The target is V-type ATP synthase subunit F from Bacillota: MPKYKIAVIGDKDSILGFKTIGVDTYPVTSSEEALAVLKKLAASDCGVIFLTEELAGELEDVVNELNKRFLPAVVLIPNSKGTLGIGIDQIKKNVEKAIGADILFRKEG

The starting binder is an antibody Fv: VH: QVQLVQSGAEVKKPGASVKVSCKAFGYTFTGVAMHWVRQAPGQGLEWVGWIRPRNGDTKYAQKFQGRVTMTRDTSISTAYMELSRLRSDDTAVYYCAREGMHLSEDDDEVWGQGTMVTVSS VL: DIQMTQSPSSVSASVGDRVTIACRASQDIKKFLNWYQQRPGKAPQLLIYAASKLQSGVPSRFSGSGSGTDFTLTINSLQPEDFATYYCQQYKLLEVTFGGGTKLEIK

Modelled complex:
């Protein structure tokens, strides 16, 4: 099983709690910064990248293109207003789902 | 210091193939994408494609699809671009360039010195 | 496939002048546009990213503006070292395209 890292890109308030569960956090203030981090992470050993929805609005096309590929999986999450209900259990479920999706899409010889 | 060093100039006949190398120094080769860009004499810049050295994933410009293959050897931190079925209009300087992130000083893009490929009858 | 059209193809100006260079995309690329400077015999160097953000180490006389399909690079108070060719480049998707270039000649 290849080792994959998990990262989150978003505004500081929205991603604050992810660090407690071993997710690498990348606070950004603009969609331009988010794109730069996204491309860097996509070239790295990241298997799952969480991206806050407000930033994703200007990145929809590139997110769709990235998700056509085997890795990484880019998964949208709510911003801080929506993340008030996101707990560690939901984050763990999202990670498990992404790892499972990765396995399902590994099919070449 | 971050540096990209490319292989030397090549002269080829139409129909042949050329493989240009780009050796990376001073950074983690597998951590960032490598682009290839060409420039015909007196002309503008033309993107050829990129490779992600960690896993070998690639994206090619539509114009080069089917004629270009980008590969890498991570044990020697070297990227390669091979262009087949060469035509005279493939005569150009071919650059490799490390993708820039603009997040810190060590994320800036870096360009190789260029490799002249001449295709003549 | 996103096409980038630059104008003018060349411009002559004097030291101290204000110069503007235009770049038009064939479709909406939001703010995902770079500007590059290429001096003769050298590899290109990034000036502006994200349409308007200045790359580290680039003098403040360079500025970029625009979004969507129409973009402008402005050089205020032109200096002798600004004699070069300038390229716009879109990166909205995973593929990249360059404009045709604008050669800036000093009178």
């Amino acid at each position: 099983m290849p080792k994959y890292k998990i990262a989150v890109i978003g505004d500081k308030d929205s991603i604050l709690g992810f660090k407690t569960i071993g997710v690498d956090t990348y606070p950004v203030t603009s969609s331009e910064e988010a794109l730069a981090v996204l491309k860097k992470l996509a070239a790295s050993d990241c298997g799952v990248i969480f991206l806050t929805e407000e930033l994703a609005g200007e990145l929809e096309d590139v997110v769709n293109e990235l998700n056509k590929r085997f890795l990484p999986a880019v998964v949208l999450i709510p911003n801080s207003k929506g993340t008030l209900g996101i707990g560690i259990d939901q984050i763990k479920k999202n990670v498990e789902k992404a790892i499972g999706a990765d396995i399902l899409f590994r099919k070449e010889g | 210091q971050v540096q990209l060093v490319q292989s030397g100039a090549e002269v080829k006949k139409p129909g042949a193939s050329v493989k240009v190398s780009c050796k990376a120094f001073g950074y983690t080769f597998t951590g960032v994408a490598m682009h290839w860009v060409r420039q015909a004499p007196g002309q503008g810049l033309e993107w050829v494609g990129w490779i992600r050295p960690r896993n070998g994933d690639t994206k090619y410009a539509q114009k080069f699809q089917g004629r270009v293959t980008m590969t890498r050897d991570t044990s020697i931190s070297t990227a390669y671009m091979e262009l087949s079925r060469l035509r005279s209009d493939d005569t150009a300087v071919y650059y490799c360039a490390r993708e820039g992130m603009h997040l810190s000083e060590d994320d800036d893009e870096v360009w190789g010195q260029g490799t002249m490929v001449t295709v003549s009858s | 496939d996103i096409q980038m059209t630059q104008s003018p193809s060349s411009v002559s100006a004097s030291v101290g002048d204000r110069v503007t260079i235009a770049c038009r995309a064939s479709q909406d690329i939001k703010k995902f546009l770079n500007w590059y400077q290429q001096r003769p015999g050298k590899a290109p160097q990034l000036l502006i990213y994200a349409a308007s953000k200045l790359q580290s180490g680039v003098p403040s006389r360079f500025s970029g503006s625009g979004s969507g399909t129409d973009f402008t690079l402005t050089i205020n108070s032109l200096q002798p070292e600004d004699f070069a060719t300038y390229y716009c480049q879109q990166y909205k998707l995973l593929e990249v395209t360059f404009g045709g270039g604008t050669k800036l000649e000093i009178k």

The site is a largely helical surface that mixes hydrophobic residues (L35, L59, L66) with acidic ones (E32, E58, D61, E65) and basic ones (K39, K40), while adjoining loops supply S44, D45 and R69. Binder residues always carry VH or VL, and residues without a chain label belong to the target. Numbering is sequential along each chain rather than by an antibody scheme.

All structures and binding effects here are computed estimates, and none has been measured. Each step makes one or more replacements in the template, meaning the best design so far, and is compared with it.

Assuming the VH D57->G variant were built, would it beat the template at binding the target?

Result: Probably not; it is predicted to fall far short. In CDR-H2, VH D57 lies against target R69 and forms a salt bridge with it. The glycine variant cannot be placed reliably on the target, plausibly because it removes the charge partner for that arginine and loosens the loop.

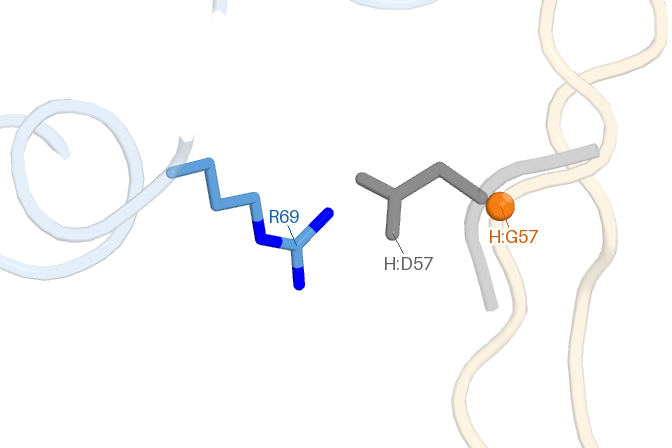
VH D57->G beside target R69, with the old side chain in gray, the new residue in orange and the target in blue. Only one of the repeated predictions is pictured each time, with dashes for its possible hydrogen bonds; some don't hold up in repeat predictions, and the text doesn't count them.

Does VL F32->V + VL Y91->W outperform the template?

Result: No, its predicted binding is much weaker. VL F32 in CDR-L1 covers target E32, L35 and L59, and VL Y91 in CDR-L3 also meets L35. The variant has no dependable pose. Shrinking one side chain while enlarging the other may spoil the fit around L35, though their effects cannot be separated.

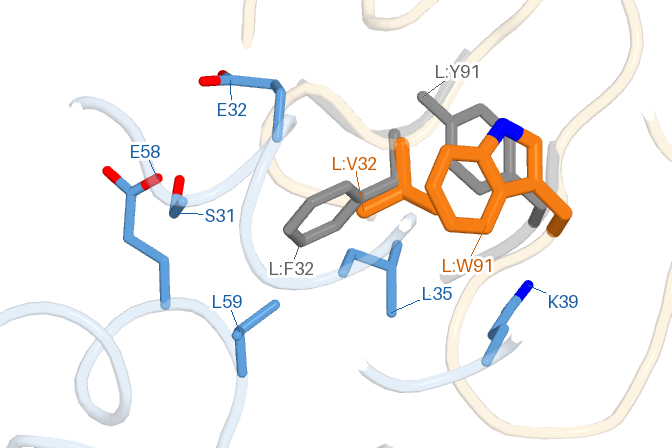
VL F32->V + VL Y91->W overlaid on the template's pose, with target S31, E32, L35, K39, E58 and L59.

What happens to binding when VH G31->D + VL F32->Y is introduced?

Result: Predicted binding drops sharply. VH G31 in CDR-H1 only grazes target K40 and A43, and the new contacts are too uncertain to read. Aspartate may restrict a backbone that needs glycine, or the tyrosine hydroxyl may sit poorly near L35 and L59.

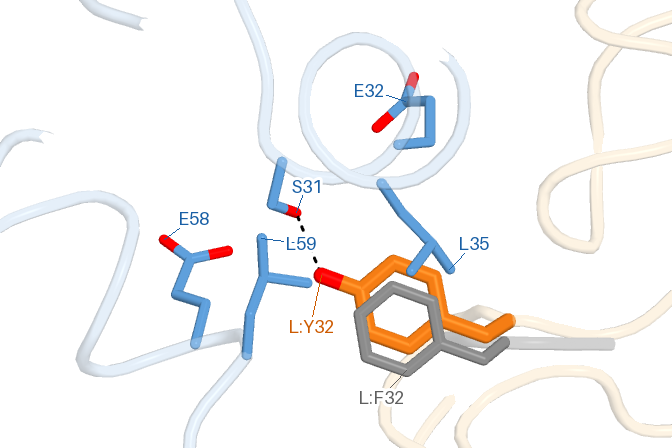
VL F32->Y among target S31, E32, L35, E58 and L59.

If built, would VH W50->I bind better than the template?

Result: Probably not; it is expected to be far worse. VH W50 in CDR-H2 rests against target R69, and with isoleucine no clear binding arrangement emerges. A broad aromatic ring suits the flat, charged end of arginine, which a small branched side chain probably cannot support as well.

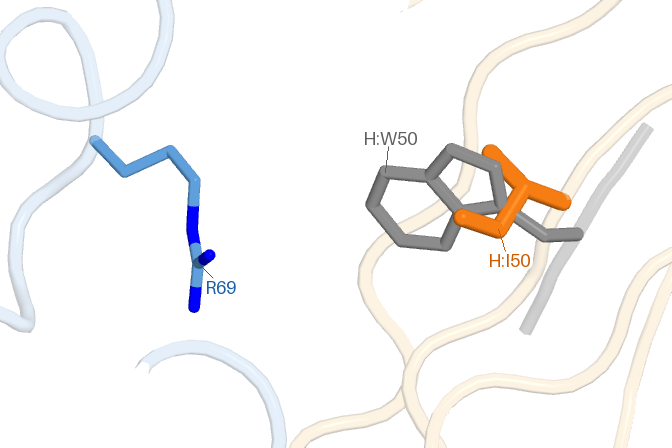
VH W50->I next to target R69.

Does the VH D57->E + VL A50->W variant outperform the template?

Result: No, they are predicted to perform alike. VH E57 keeps the packing and salt bridge with target R69. In CDR-L2, VL A50 touches only E32, whereas VL W50 also reaches S31, L35 and E58. Among other shifts, VH K59 gains a salt bridge with E65 and VH T58 loses its backbone hydrogen bond to R69. The wider contact brings no net benefit, so the template stays.

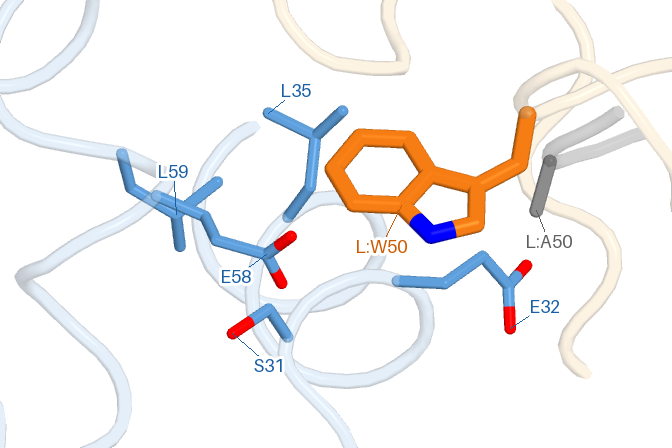
VL A50->W with target S31, E32, L35, E58 and L59.

With VH R52->N + VL F32->Y in place, what happens to binding?

Result: Modelled binding decreases greatly. VH R52 in CDR-H2 contacts target A42 and A43 but sits near the like charge of R69. Asparagine would remove that repulsion, yet the variant finds no settled position. Both variants containing VL Y32 fare badly, which casts suspicion on the tyrosine without isolating it.

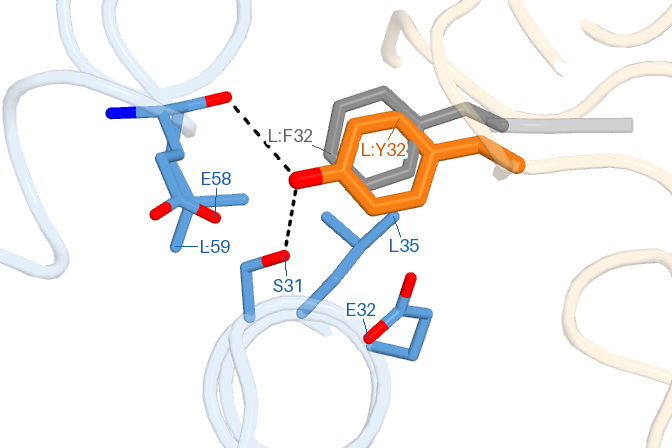
VL F32->Y beside target S31, E32, L35, E58 and L59.

Assuming VL A50->R were made, would it beat the template?

Result: Probably not; the prediction puts it far behind. VL A50 touches target E32, so arginine might look like a natural charge partner. No trustworthy pose results, however, and the contacts do not explain the loss.

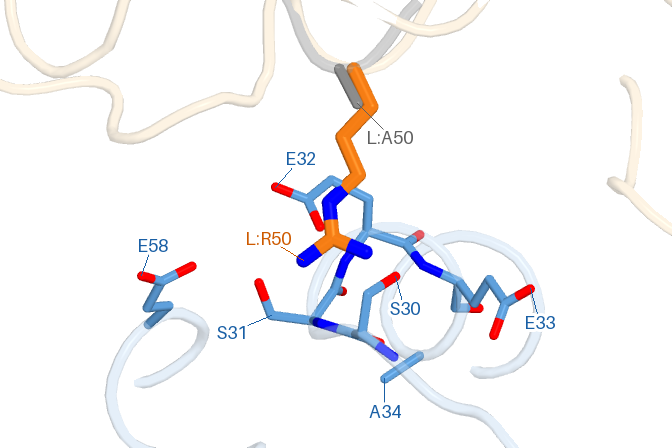
VL A50->R overlaid on the template's pose, with target S30, S31, E32, E33, A34 and E58.

Does VL K53->L + VL K92->R bind better than the template?

Result: No, it is predicted to underperform. VL K53 in CDR-L2 only brushes target S30 and E32, while VL K92 in CDR-L3 lies against D61 in a salt bridge. The variant's placement is uncertain. Losing a positive charge near E32 or reshaping the one at D61 could each be responsible.

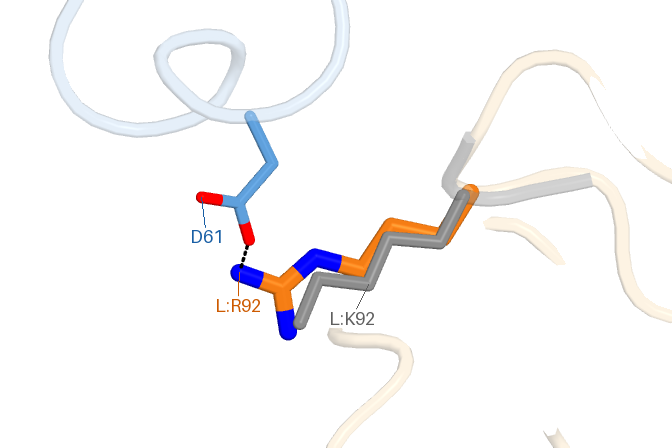
VL K92->R beside target D61.

What does introducing VH R54->N + VH D57->E do to binding?

Result: Predicted binding decreases. VH R54 in CDR-H2 lies along target S44 and D45, whereas the shorter VH N54 contacts A43 and hydrogen bonds to its backbone. VH E57 keeps the R69 salt bridge and VH K59 gains one with E65, but VH W50 and VH T58 lose their contacts with R69, and VL L94 leaves L66. Since VH E57 was tolerated in another pairing, the asparagine is the likelier cause.

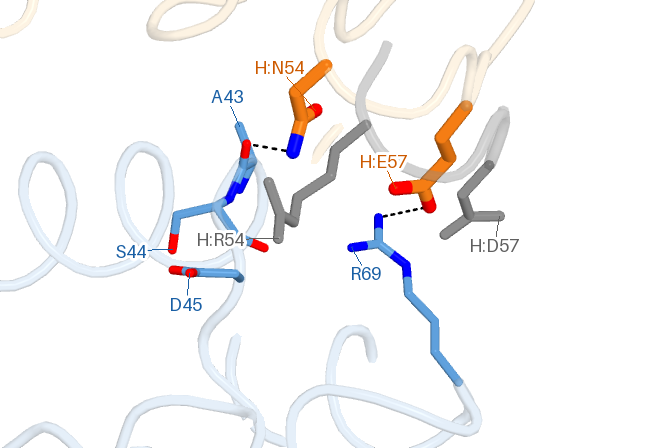
VH R54->N + VH D57->E with target A43, S44, D45 and R69.

Would a VL F32->H variant, once built, beat the template?

Result: Probably not; it is computed to be far weaker, and its pose is unresolved. This replacement isolates VL F32, which spans target E32, L35 and L59. Histidine keeps a ring but is smaller and more polar, suggesting that the two leucines need a hydrophobic partner of phenylalanine's size.

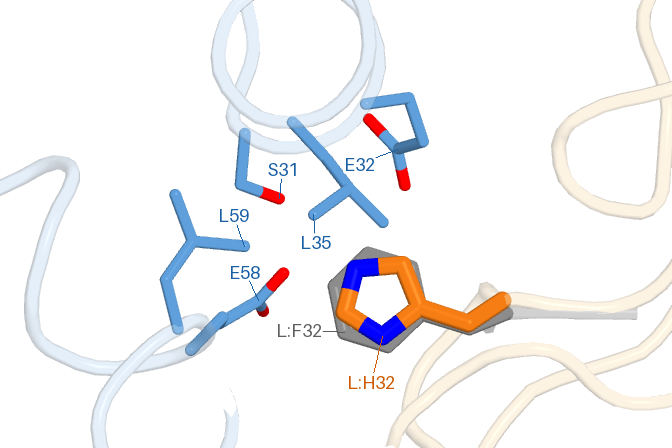
VL F32->H overlaid on the template's pose, with target S31, E32, L35, E58 and L59.

Does VH D107->E outperform the template at binding?

Result: No, the two are level in the prediction. VH D107 in CDR-H3 forms a salt bridge with target K40. Glutamate preserves it and adds some packing against the lysine, so either acid appears to serve. The template keeps aspartate.

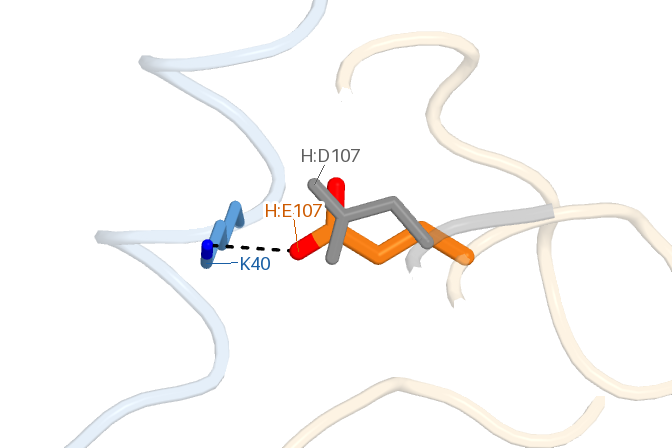
VH D107->E next to target K40.

What happens to binding with VL Y91->L + VL K92->I?

Result: Expected binding falls steeply. The pair removes both the aromatic ring against target L35 and the charge that pairs with D61, and no reliable complex emerges. Aliphatic side chains seem a poor substitute in this stretch of CDR-L3, though either replacement could account for most of the loss.

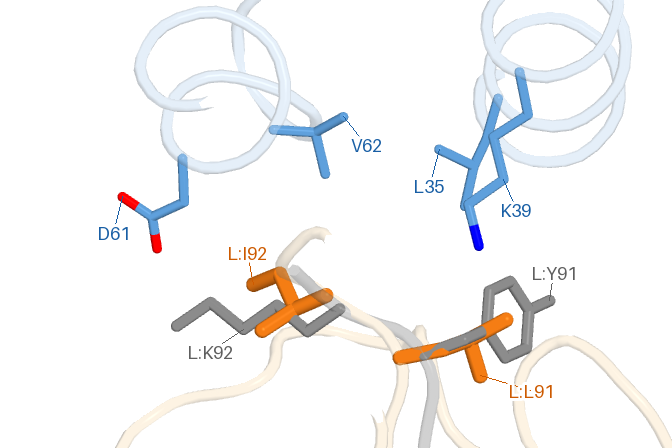
VL Y91->L + VL K92->I with target L35, K39, D61 and V62.

Assuming VL A50->Y were built, would it beat the template?

Result: Probably not; they are predicted to be even. Tyrosine retains alanine's contact with target E32 and adds a hydrogen bond to E58, while VH K59 gains a salt bridge with E65. New polar bonds may only repay the cost of displacing water. The starting design remains the template.

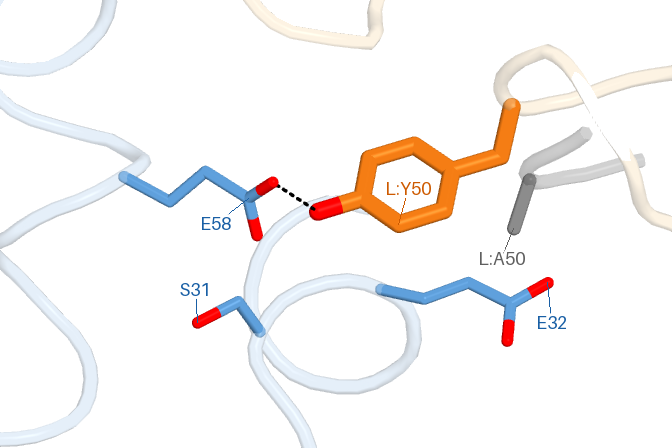
VL A50->Y with target S31, E32 and E58.

Does VL L93->T + VL V96->Y outperform the template?

Result: Yes, it is predicted to bind better. In CDR-L3, VL V96 has no steady target contact, but the longer VL Y96 hydrogen bonds to K39. VL T93 touches D61 as the leucine did, offering the acid a more polar neighbour. VH K59 gains a salt bridge with E65, and VL K92 loses its packing against D61. Reaching K39 is a plausible source of the gain, although neither replacement is tested alone. Both enter the template.

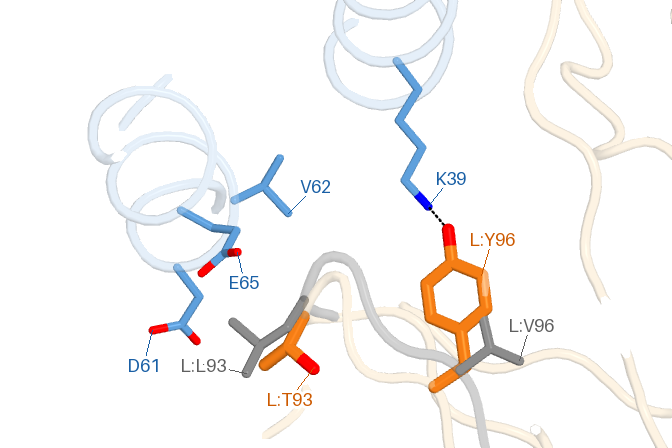
VL L93->T + VL V96->Y with target K39, D61, V62 and E65.

If VH M101->Y is introduced, what happens to binding?

Result: Predicted binding increases. At this CDR-H3 position, methionine and tyrosine both lie against target K39 and K40, but a rigid ring may give the lysines' hydrocarbon stems a better surface. Relative to the template, VH D107 gains a salt bridge with K40, VL K31 a contact with E32, and VL Y91 a backbone hydrogen bond to K39, while VH E99 loses a salt bridge with K39. VH Y101 is carried forward.

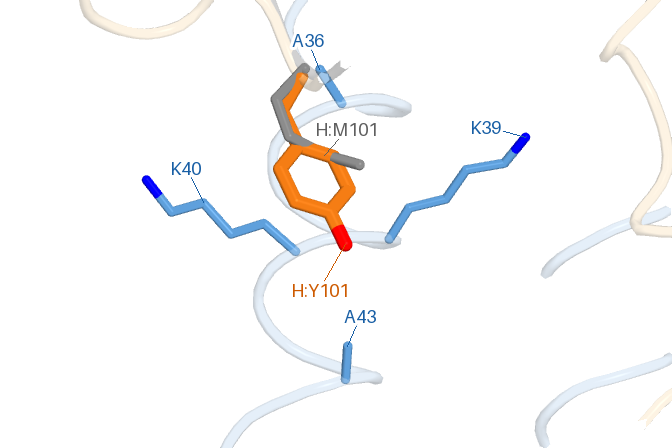
VH M101->Y with target A36, K39, K40 and A43.

Were VH A33->L + VL A50->R built, would it beat the template?

Result: Probably not; their modelled binding is about equal. VH L33 in CDR-H1 only skims target A43, as alanine does, and VL R50 touches E32 without forming a salt bridge. VL T93 gains a backbone hydrogen bond to K39, while CDR-H2 loses some packing against A42 and R69. VL R50 was very costly in the starting design, so its effect seems to depend on the surrounding sequence. Neither replacement is kept.

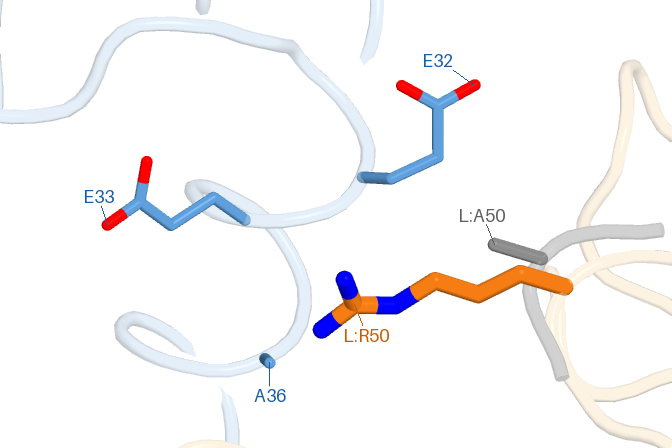
VL A50->R beside target E32, E33 and A36.

Does VH V32->F + VH A33->W outperform the template?

Result: Yes, it comes out ahead in predicted binding. VH F32, like the valine, hardly meets target A43. VH W33 reaches much further than alanine, hydrogen bonding to the backbone of K39 and resting against L66. VH E99 recovers its K39 salt bridge and VH K59 packs against E65, while VH R52 gives up its packing on A42 and A43 and its closeness to R69. The contacts point to tryptophan, but the gain belongs to the pair, and both join the template.

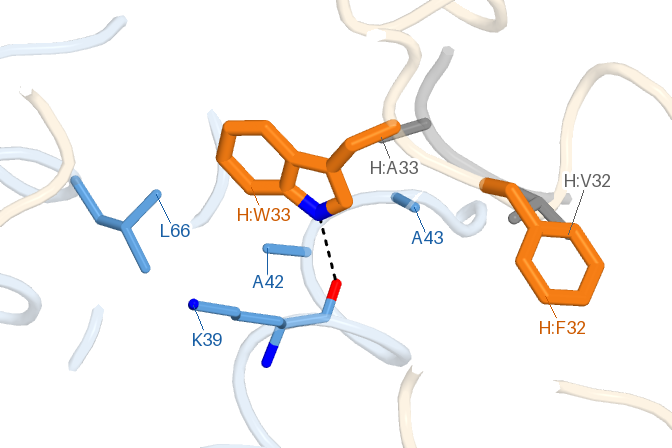
VH V32->F + VH A33->W with target K39, A42, A43 and L66.

What happens to binding on introducing VL T93->R + VL Y96->W?

Result: Predicted binding stays put. VL R93 keeps the contact with target D61 and adds a salt bridge, but VL W96 loses the hydrogen bond to K39 and makes no lasting contact. Elsewhere, VL L94 meets K39 and VH K59 loses its packing against E65. Gains and losses may cancel, and the template is unchanged.

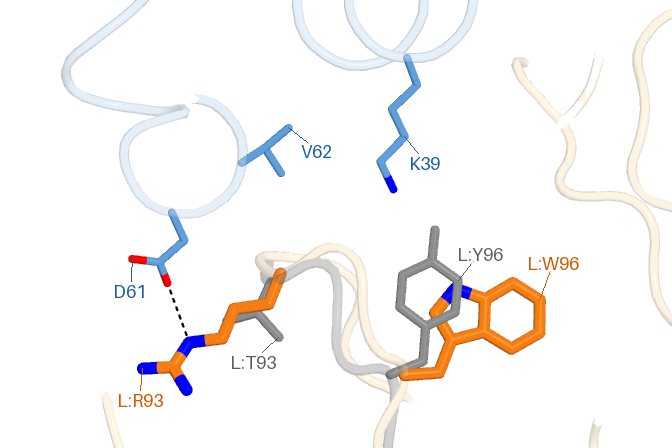
VL T93->R + VL Y96->W with target K39, D61 and V62.

The best design of the series carries VH V32->F + VH A33->W + VH M101->Y + VL L93->T + VL V96->Y. It is predicted to bind far better than the starting design, and its interface is modelled with confidence.

Its sequence is: VH: QVQLVQSGAEVKKPGASVKVSCKAFGYTFTGFWMHWVRQAPGQGLEWVGWIRPRNGDTKYAQKFQGRVTMTRDTSISTAYMELSRLRSDDTAVYYCAREGYHLSEDDDEVWGQGTMVTVSS VL: DIQMTQSPSSVSASVGDRVTIACRASQDIKKFLNWYQQRPGKAPQLLIYAASKLQSGVPSRFSGSGSGTDFTLTINSLQPEDFATYYCQQYKTLEYTFGGGTKLEIK

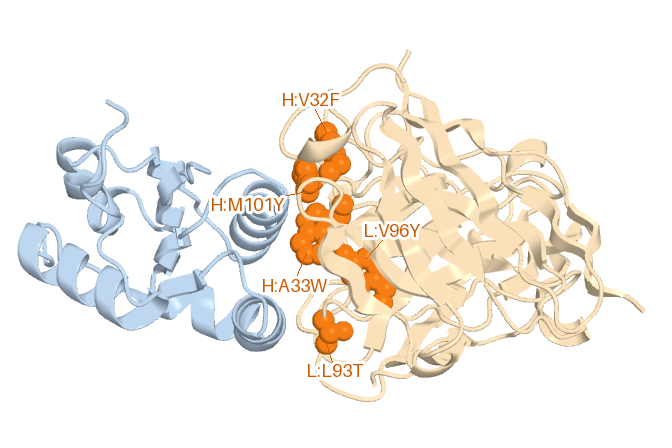
The whole final complex, with the target in pale blue, the binder in pale orange and the side chains that differ from the start as orange spheres.

Against this target, the predictions favor aromatic packing surrounded by matched charges. The patch at L35 and L59 is best served by VL F32, with VL Y91 alongside. R69 wants the broad ring of VH W50 and an acid at VH 57, where glutamate can make the same salt bridge as aspartate. Around K39 and K40, the favored arrangement has VH Y101 against the lysines, VL Y96 hydrogen bonding to K39, and VH W33, tested only with VH F32, linking the K39 backbone to L66. VH E99 and either acid at VH 107 balance the two lysines. On the acidic side, VL K31, VL K92 and VH K59 pair with E32, D61 and E65 respectively, while VH L103 and VL L94 add hydrophobic contact with the helices.

The predictions argue against smaller or more polar residues at VL 32, removing the ring at VH 50 or the acid at VH 57, and making VL 91 and VL 92 both aliphatic. Shortening VH R54 is also suspect. Extra bulk at VL 50 brings no predicted gain, and arginine there can be costly, even with an opposite charge close by.